Designing an antibody Fv against an SDR family oxidoreductase

The starting design is an antibody Fv that sits against helices and loops of its target, an SDR family NAD(P)-dependent oxidoreductase from Pseudomonadota, possibly one domain of it. All structures and changes in binding here come from computation, not measurement. Numbering runs sequentially along each chain.

Target: MSTWFITGCSTGLGRHFAQTVLERGHNAVVTARNPEKIDDFVAIYPNTALALALDVTNKQQVQKTVQAAQARFGAIDVLLNNPDTVIALP

Starting design: VH: EVKLEESGGGLVQPGGSMKLSCVASGFDFEYEEFNWVRQSPEKGLEWVAEIGDRVGGEVTYYAESVKGRFTISSDKSKRSVYLQMNNLRAEDTGIYFCSLELGDVYYWGQGTLVTVSS VL: QAVVTQESALTTSPGETVTLTCRSSTGAVTTANEANWVQEKPDHLFTGLIGGTSKRAPGVPARFSGSLIGDKAALTITGAQTDDEAIYFCALFIKRTLVFGGGTKLTVL

Computed backbone of the complex, before any changes:
Amino acid sequence: MSTWFITGCSTGLGRHFAQTVLERGHNAVVTARNPEKIDDFVAIYPNTALALALDVTNKQQVQKTVQAAQARFGAIDVLLNNPDTVIALP
Amino acid sequence: EVKLEESGGGLVQPGGSMKLSCVASGFDFEYEEFNWVRQSPEKGLEWVAEIGDRVGGEVTYYAESVKGRFTISSDKSKRSVYLQMNNLRAEDTGIYFCSLELGDVYYWGQGTLVTVSS
Amino acid sequence: QAVVTQESALTTSPGETVTLTCRSSTGAVTTANEANWVQEKPDHLFTGLIGGTSKRAPGVPARFSGSLIGDKAALTITGAQTDDEAIYFCALFIKRTLVFGGGTKLTVL
């Protein structure tokens, strides 16, 4: 079991990756600008999914979101950056 | 090159039914969000419905003005999105556009005209 | 019911910078509203310009930019061209629905 942090999960590849990670039994921090668009992950995977609002251009929000992910799951093992939603872990 | 093409519009009487189609190409059809949006002189642009893939299956959302009368659906094997419109009213008259949100931006078709008149 | 409000009309000249705004009746516009801008030309030709507040669609000229200014979303055209004469709509994602403004008619003289 590992913890994945995934950017851009509301549509497209980010959503596909998030679904696959959770289906495989891993923890996933799923993020989007509007968390209403990703709340289905938590509804289906309440113990292993964490949905957080994230605008990747806001460095303060990136820091807070990473801290929340670490508080919930501990170490982040994998960072999945989708195109145009790139962050770096501290 | 994302392309969307609507069809199925025409003249229909109040209380009638009509089905619109949107054929899509130029992207992977999985895990995308499609919308129907209509334009009328009285109301301008009005969002009508959305279909998207979610964990546990497809989800659909509707404007309050069409809820219970309209049904959005898709057939991925035909690269198509549909809008079934029942119990049509005069205020449903307009140009209906299929719109795709992909990569945070919206792509639009050319529209199909629906006229609800006696 | 959420209402999205835009200027009815704006006039500019070639080479000038013009800013169109998009206001929500529900409060300040934030990135969660995922503001998007669409251009309408004759005959009902719609082209998406900006989504996610500031992301330019592929092929859209760099003179178009999106931002948040104060409590509003904004579309800025830096160095307007005569081809930019069109109607510009914004839309905001509010409470699981997409809400369009009334559109701004931009005239370039």
């Amino acid at each position: 079991m590992s913890t994945w942090f995934i950017t851009g999960c509301s549509t497209g590849l980010g959503r596909h990756f998030a679904q696959t990670v959770l289906e495989r039994g891993h923890n996933a921090v799923v993020t989007a600008r509007n968390p209403e668009k990703i709340d289905d992950f938590v509804a289906i995977y309440p113990n292993t999914a964490l949905a957080l609002a994230l605008d990747v251009t806001n460095k303060q929000q990136v820091q807070k979101t990473v801290q929340a992910a670490q508080a919930r799951f501990g170490a982040i093992d994998v960072l999945l950056n989708n195109p145009d939603t790139v962050i770096a872990l501290p | 090159e994302v392309k969307l093409e609507e069809s199925g519009g025409g003249l229909v009487q109040p209380g009638g039914s009509m089905k619109l189609s949107c054929v899509a190409s130029g992207f992977d059809f999985e895990y995308e969000e499609f919308n129907w949006v209509r334009q009328s002189p009285e109301k301008g642009l009005e969002w009508v419905a959305e279909i998207g893939d979610r964990v546990g299956g497809e989800v659909t959302y509707y404007a309050e003005s069409v809820k219970g009368r309209f049904t959005i659906s898709s057939d991925k094997s035909k690269r198509s999105v549909y809008l079934q419109m029942n119990n049509l009213r005069a205020e449903d008259t307009g140009i209906y556009f299929c719109s795709l949100e992909l990569g945070d931006v919206y792509y639009w078709g050319q529209g199909t005209l629906v006229t609800v008149s006696s | 019911q959420a209402v999205v409000t835009q200027e009815s009309a704006l006039t500019t000249s070639p080479g000038e910078t013009v800013t169109l705004t998009c206001r929500s009746s529900t409060g300040a516009v934030t990135t969660a509203n995922e503001a998007n801008w669409v251009q309408e030309k004759p005959d009902h030709l719609f082209t998406g310009l900006i989504g996610g507040t500031s992301k330019r669609a592929p092929g859209v000229p760099a003179r178009f930019s999106g931002s948040l200014i104060g409590d509003k979303a904004a579309l800025t055209i830096t160095g307007a061209q005569t081809d930019d004469e069109a109607i510009y709509f914004c839309a905001l994602f509010i409470k699981r629905t997409l809400v369009f403004g009334g559109g701004t008619k931009l005239t370039v003289l």

Heavy-chain V55 rests against the target's Q19, F41 and I44, and light-chain F93 against its N34 and K37. Salt bridges join heavy-chain D104 to target R33, heavy-chain E101 to target K37, light-chain E34 to both, and light-chain K55 to target D84.

The first design combines heavy-chain E33D and R54K with light-chain E34R. The old residues, in order, touch target T11, lie by target D40 and R15, and pair with target R33 and K37. It is predicted to bind much worse, and no reliable pose emerges. An arginine facing two positive residues may be repelled, though the replacements cannot be separated.

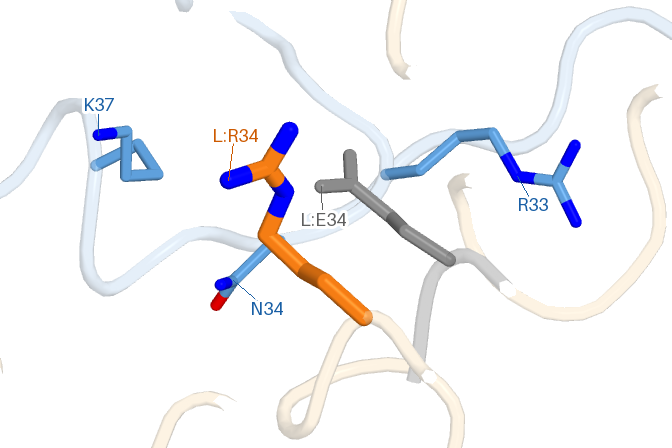
Light-chain E34R near target R33, N34 and K37, with the old side chain gray, the new one orange and target residues blue. Here and below, any dashes link polar atoms that lie close in one sampled model; only those that persist from model to model count as bonds in the text.

Next come heavy-chain Y31F and R54K with light-chain K95G. The tyrosine grazes target T11 and G12, the arginine contacts target D40, and the lysine brushes target E36. Together the replacements are expected to hurt. The pose is uncertain, so the contacts offer no explanation.

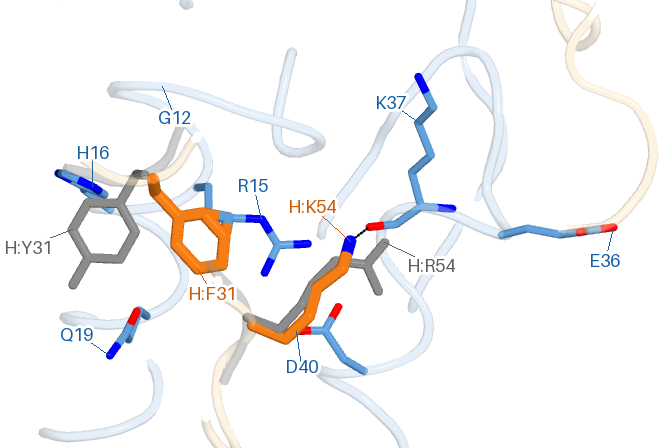
Heavy-chain R54K and Y31F with target G12, R15, H16 and D40.

Heavy-chain E33R and D104Y are tried with light-chain F93Y, changing residues that meet target T11, R33, and N34 and K37, respectively. Predicted binding is far worse, without a dependable pose. Removing two acids from beside a basic surface is one plausible cause.

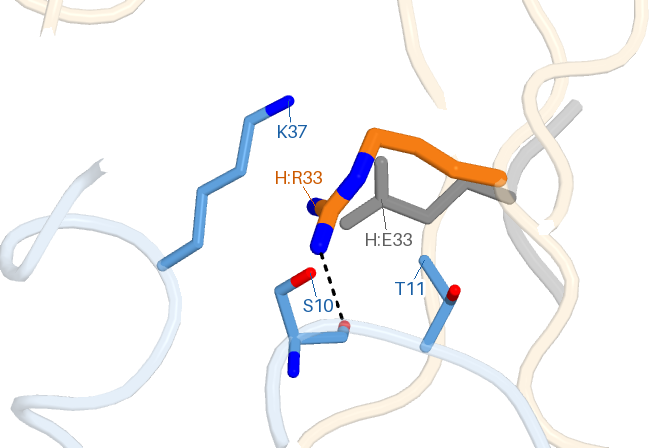
Heavy-chain E33R with target S10, T11 and K37.

Heavy-chain E32Y replaces a glutamate that only skims target G12. This is predicted to impair binding. The complex cannot be placed with confidence, and so faint an original contact does not explain the loss.

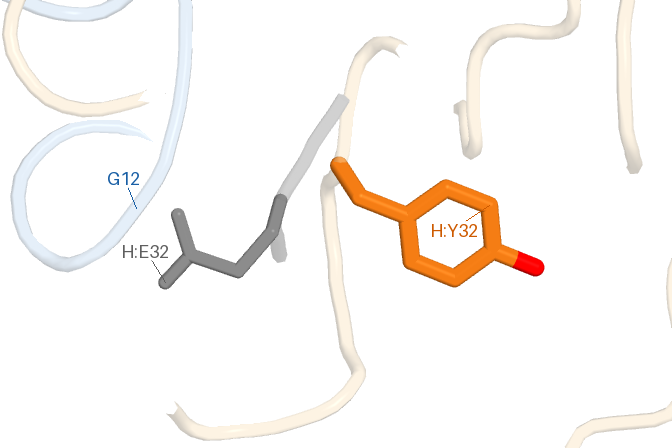
Heavy-chain E32Y beside target G12.

Heavy-chain V55W enlarges the residue lying against target Q19, F41 and I44, which also has a backbone hydrogen bond with target D40. The replacement is predicted to improve binding, and this becomes the working design. Tryptophan keeps those neighbors, reaches target E23 and Y45, hydrogen-bonds to D40 and gains a backbone hydrogen bond with Q19. Heavy-chain R54 also settles against target R15. The broad ring probably covers a partly hydrophobic patch that valine leaves incompletely filled.

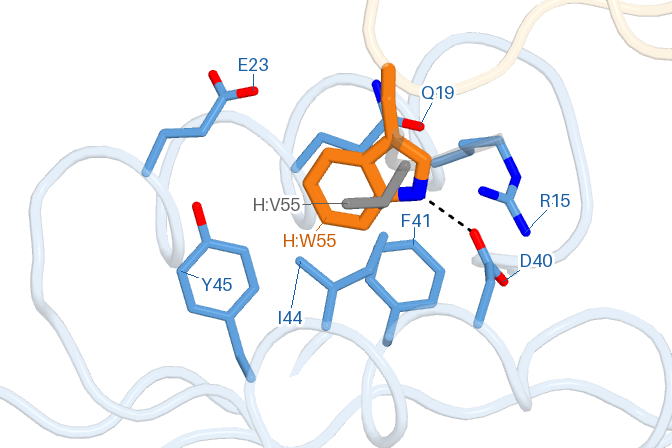
Heavy-chain V55W among target Q19, E23, D40, F41, I44 and Y45.

In the working design, heavy-chain Y31 lies against target G12 and H16, with a backbone-to-backbone hydrogen bond to the first and another hydrogen bond to the second. Y31R is expected to hurt badly. No trustworthy pose remains, perhaps because a flexible, charged side chain cannot supply the ring's flat surface.

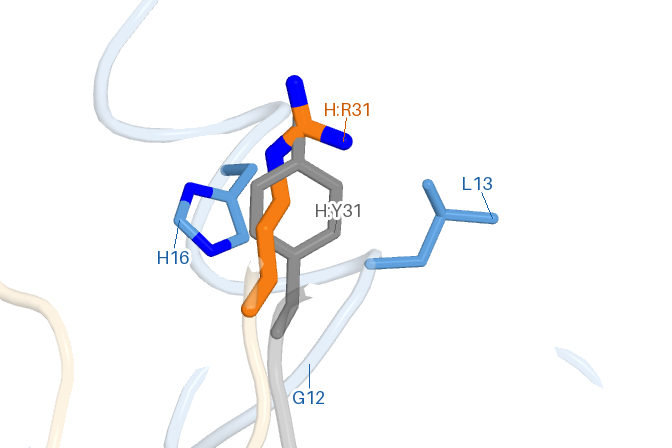
Heavy-chain Y31R with target G12, L13 and H16.

Heavy-chain D53E lengthens an acid that has only a glancing contact with target R15. The design is predicted to bind better, and the replacement is kept. Glutamate rests against target H16, which suggests that one extra methylene provides useful reach at the same charge.

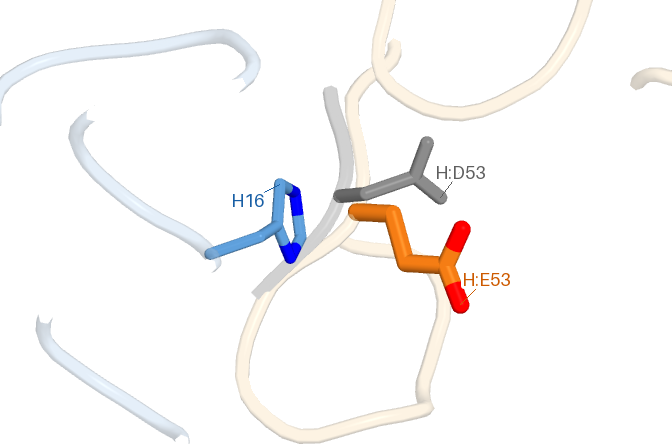
Heavy-chain D53E beside target H16.

Light-chain A32 touches target N34 and shares a backbone hydrogen bond with it. Replacing it, in A32D, is predicted to impair binding. The hydrogen bond survives but the packing is lost, probably because a carboxylate prefers water to a site that suits a nonpolar side chain.

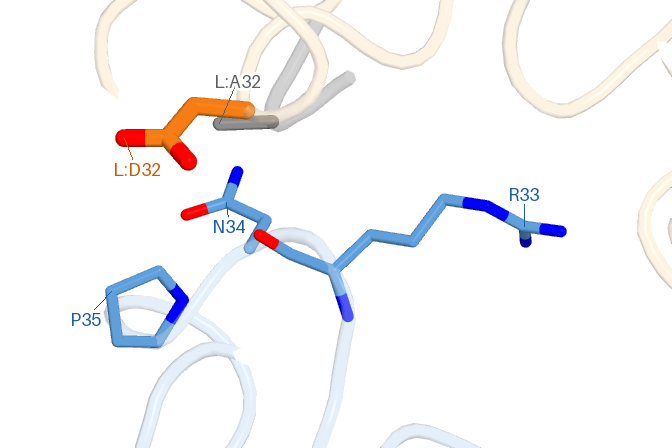
Light-chain A32D with target R33, N34 and P35.

Another design joins heavy-chain Y31D and W55L to light-chain E34T. The tyrosine now covers target G12, L13 and H16, the tryptophan fills the patch around target F41, and the glutamate touches target R33 and pairs with K37. The combination is expected to hurt greatly and gives no settled pose. Two rings and a salt bridge go at once, and any of these losses could matter.

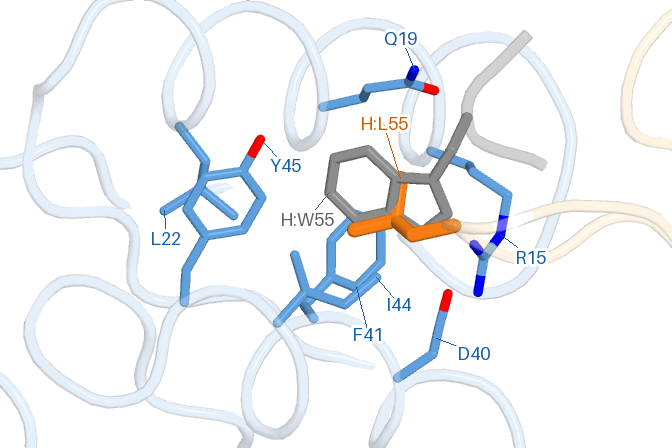
Heavy-chain W55L with target Q19, L22, F41, I44 and Y45.

Heavy-chain W55H puts a different ring where tryptophan spans target Q19, E23, F41, I44 and Y45. Binding is predicted to be much worse. Histidine retains Q19, F41, I44 and the D40 hydrogen bond, but loses E23, Y45 and the backbone bond with Q19. Aromaticity alone seems insufficient, and size and nonpolar surface probably count.

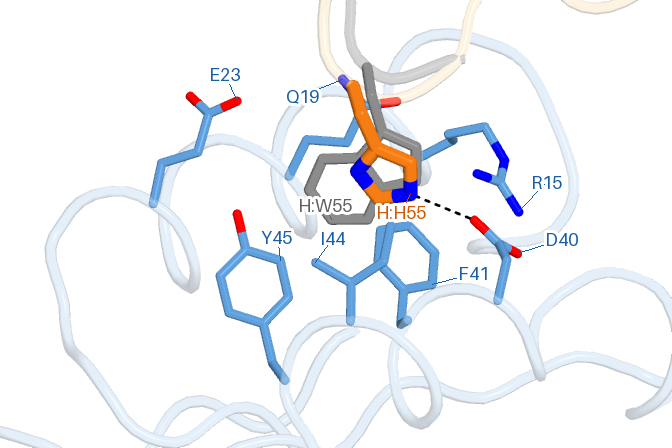
Heavy-chain W55H among target Q19, E23, D40, F41, I44 and Y45.

Heavy-chain E33D and G103Q accompany light-chain A32M. The glutamate touches target T11, the glycine has no consistent partner, and the alanine meets target N34. This set is expected to help, and all three replacements enter the working design. Aspartate still touches T11, glutamine finds no steady contact, and methionine keeps the N34 contacts while adding target P35. Its longer nonpolar side chain may account for the gain, but no design isolates it.

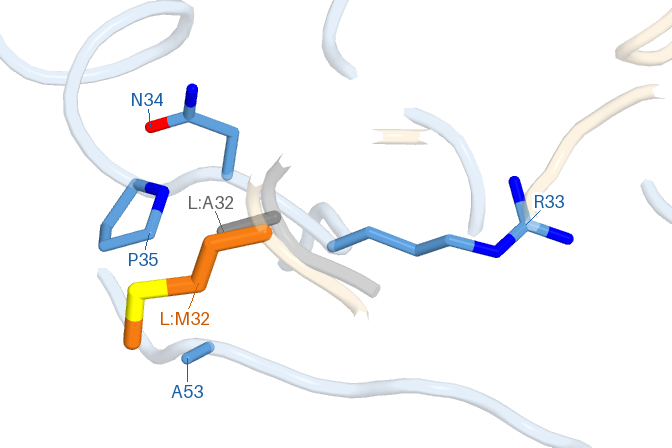
Light-chain A32M with target R33, N34, P35 and A53.

Heavy-chain W55N and D104Y are combined with light-chain G52E. The tryptophan occupies the target's F41 patch, the aspartate pairs with target R33, and the glycine just reaches that same arginine. The design is predicted to bind far worse, and its placement is unresolved. Losing the large ring, the salt bridge or both could be responsible.

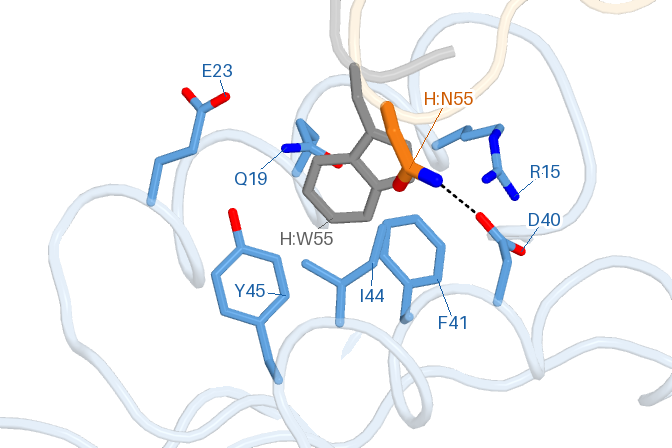
Heavy-chain W55N with target Q19, D40, F41, I44 and Y45.

Heavy-chain R54 lies against target R15 despite their like charges, light-chain K55 pairs with target D84, and light-chain R96 grazes target E36. Their respective replacements, R54P, K55R and R96Q, are together predicted to impair binding severely. No reliable pose is found. Proline might distort the loop carrying heavy-chain W55, although its part is not isolated.

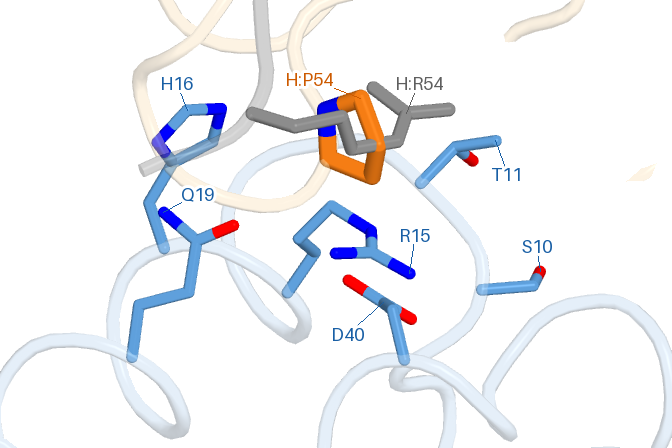
Heavy-chain R54P, overlaid on the working design's pose, with target R15, H16, Q19 and D40.

Heavy-chain D33K reverses the charge of the residue touching target T11. It is expected to hurt substantially, leaving the pose undetermined. Both acids are accommodated here, whereas lysine and the earlier arginine appear only in poorer designs, so repulsion from nearby target K37 is a reasonable inference.

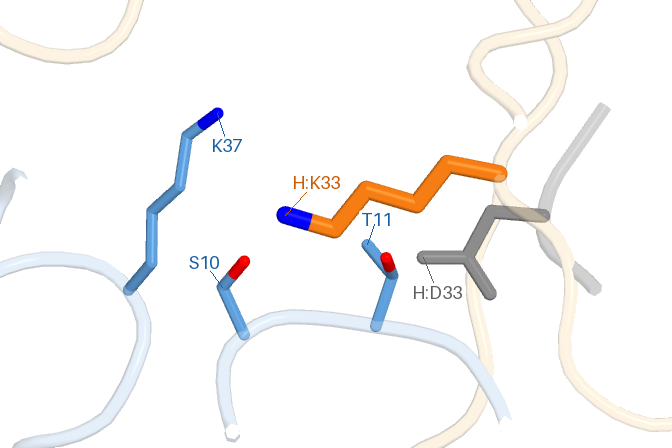
Heavy-chain D33K with target S10, T11 and K37.

Heavy-chain Y31A trims the residue that covers target G12, L13 and H16 and bonds to the G12 backbone. The prediction is for much worse binding, with no convincing pose. Alanine could still make a backbone bond, so the tyrosine side chain itself appears to matter.

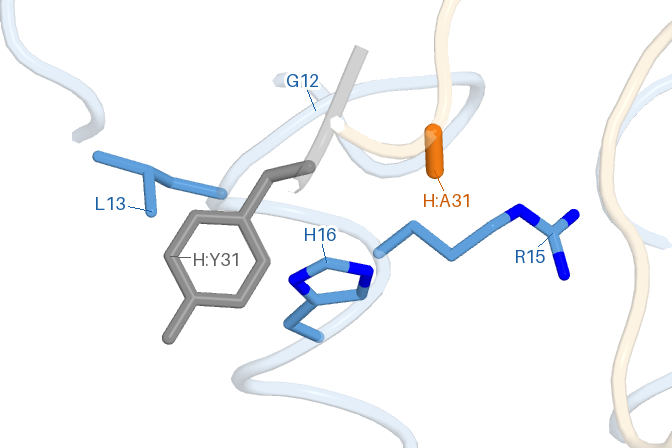
Heavy-chain Y31A with target G12, L13, R15 and H16.

Heavy-chain D33G and D104S are tried with light-chain E34S. These acids respectively touch target T11, pair with target R33, and pair with target K37 while touching R33. The replacements are predicted to impair binding greatly, and the complex has no clear arrangement. Small neutral residues presumably cannot balance the target's positive charges, though the individual effects are unknown.

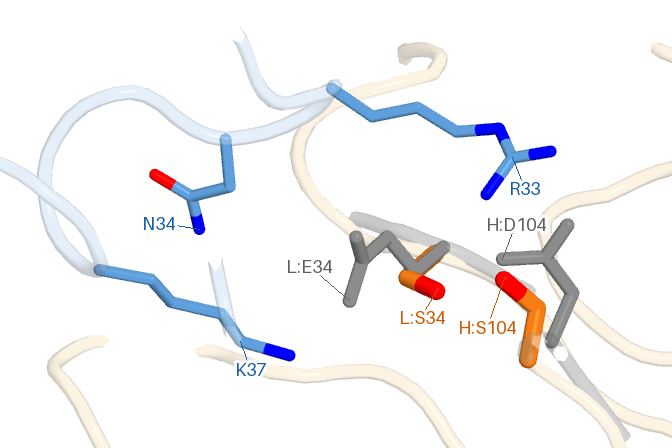
Light-chain E34S and heavy-chain D104S, overlaid on the working design's pose, with target R33, N34 and K37.

Heavy-chain Y31G and R54Y come with light-chain F93Y. The old residues lie against target G12, L13 and H16, target R15, and target K37, respectively. This design is expected to bind far worse and lacks a dependable pose. Given the alanine result, removing the heavy-chain Y31 ring may be enough, leaving the other two replacements unjudged.

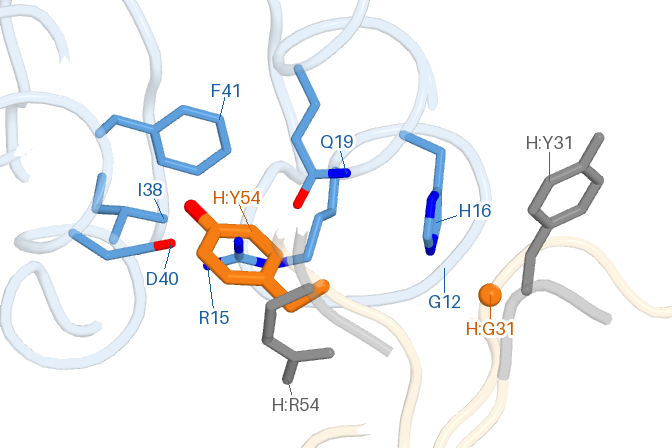
Heavy-chain R54Y and Y31G, overlaid on the working design's pose, with target G12, R15, H16 and D40.

The best design overall carries heavy-chain E33D, D53E, V55W and G103Q and light-chain A32M. It is predicted to bind far better than the start, with moderate confidence in the modelled interface.

Final design: VH: EVKLEESGGGLVQPGGSMKLSCVASGFDFEYEDFNWVRQSPEKGLEWVAEIGERWGGEVTYYAESVKGRFTISSDKSKRSVYLQMNNLRAEDTGIYFCSLELQDVYYWGQGTLVTVSS VL: QAVVTQESALTTSPGETVTLTCRSSTGAVTTMNEANWVQEKPDHLFTGLIGGTSKRAPGVPARFSGSLIGDKAALTITGAQTDDEAIYFCALFIKRTLVFGGGTKLTVL

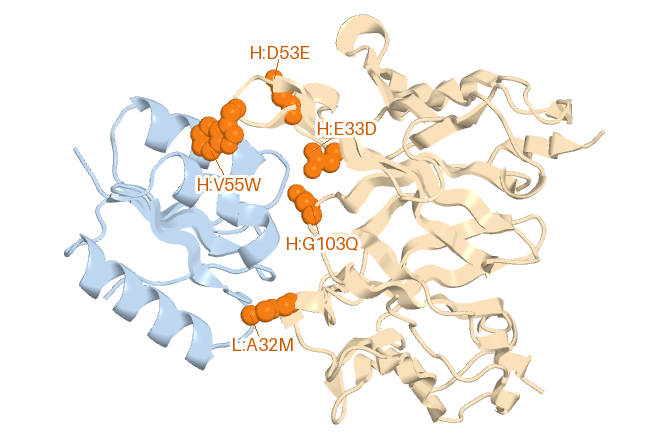
The whole final complex, with the target pale blue, the binder pale orange and side chains that differ from the start as orange spheres.

Against this target, the predictions favor two large aromatic residues: heavy-chain W55 across target Q19, E23, F41, I44 and Y45, and heavy-chain Y31 along target G12, L13 and H16. They favor an acid at heavy-chain 33 beside target T11, glutamate over aspartate at heavy-chain 53, and a nonpolar residue at light-chain 32 by target N34 and P35.

The modelled salt bridges run from heavy-chain D104 to target R33, light-chain E34 to target K37, and light-chain K55 to target D84. These residues, like heavy-chain R54 and light-chain F93, are changed only in combinations, so the case for keeping each is less direct. The predictions argue against smaller side chains at heavy-chain 31 and 55, positive charge at heavy-chain 31 or 33, tyrosine at heavy-chain 32, aspartate at light-chain 32, and stripping away the acids that face the target's R33 and K37.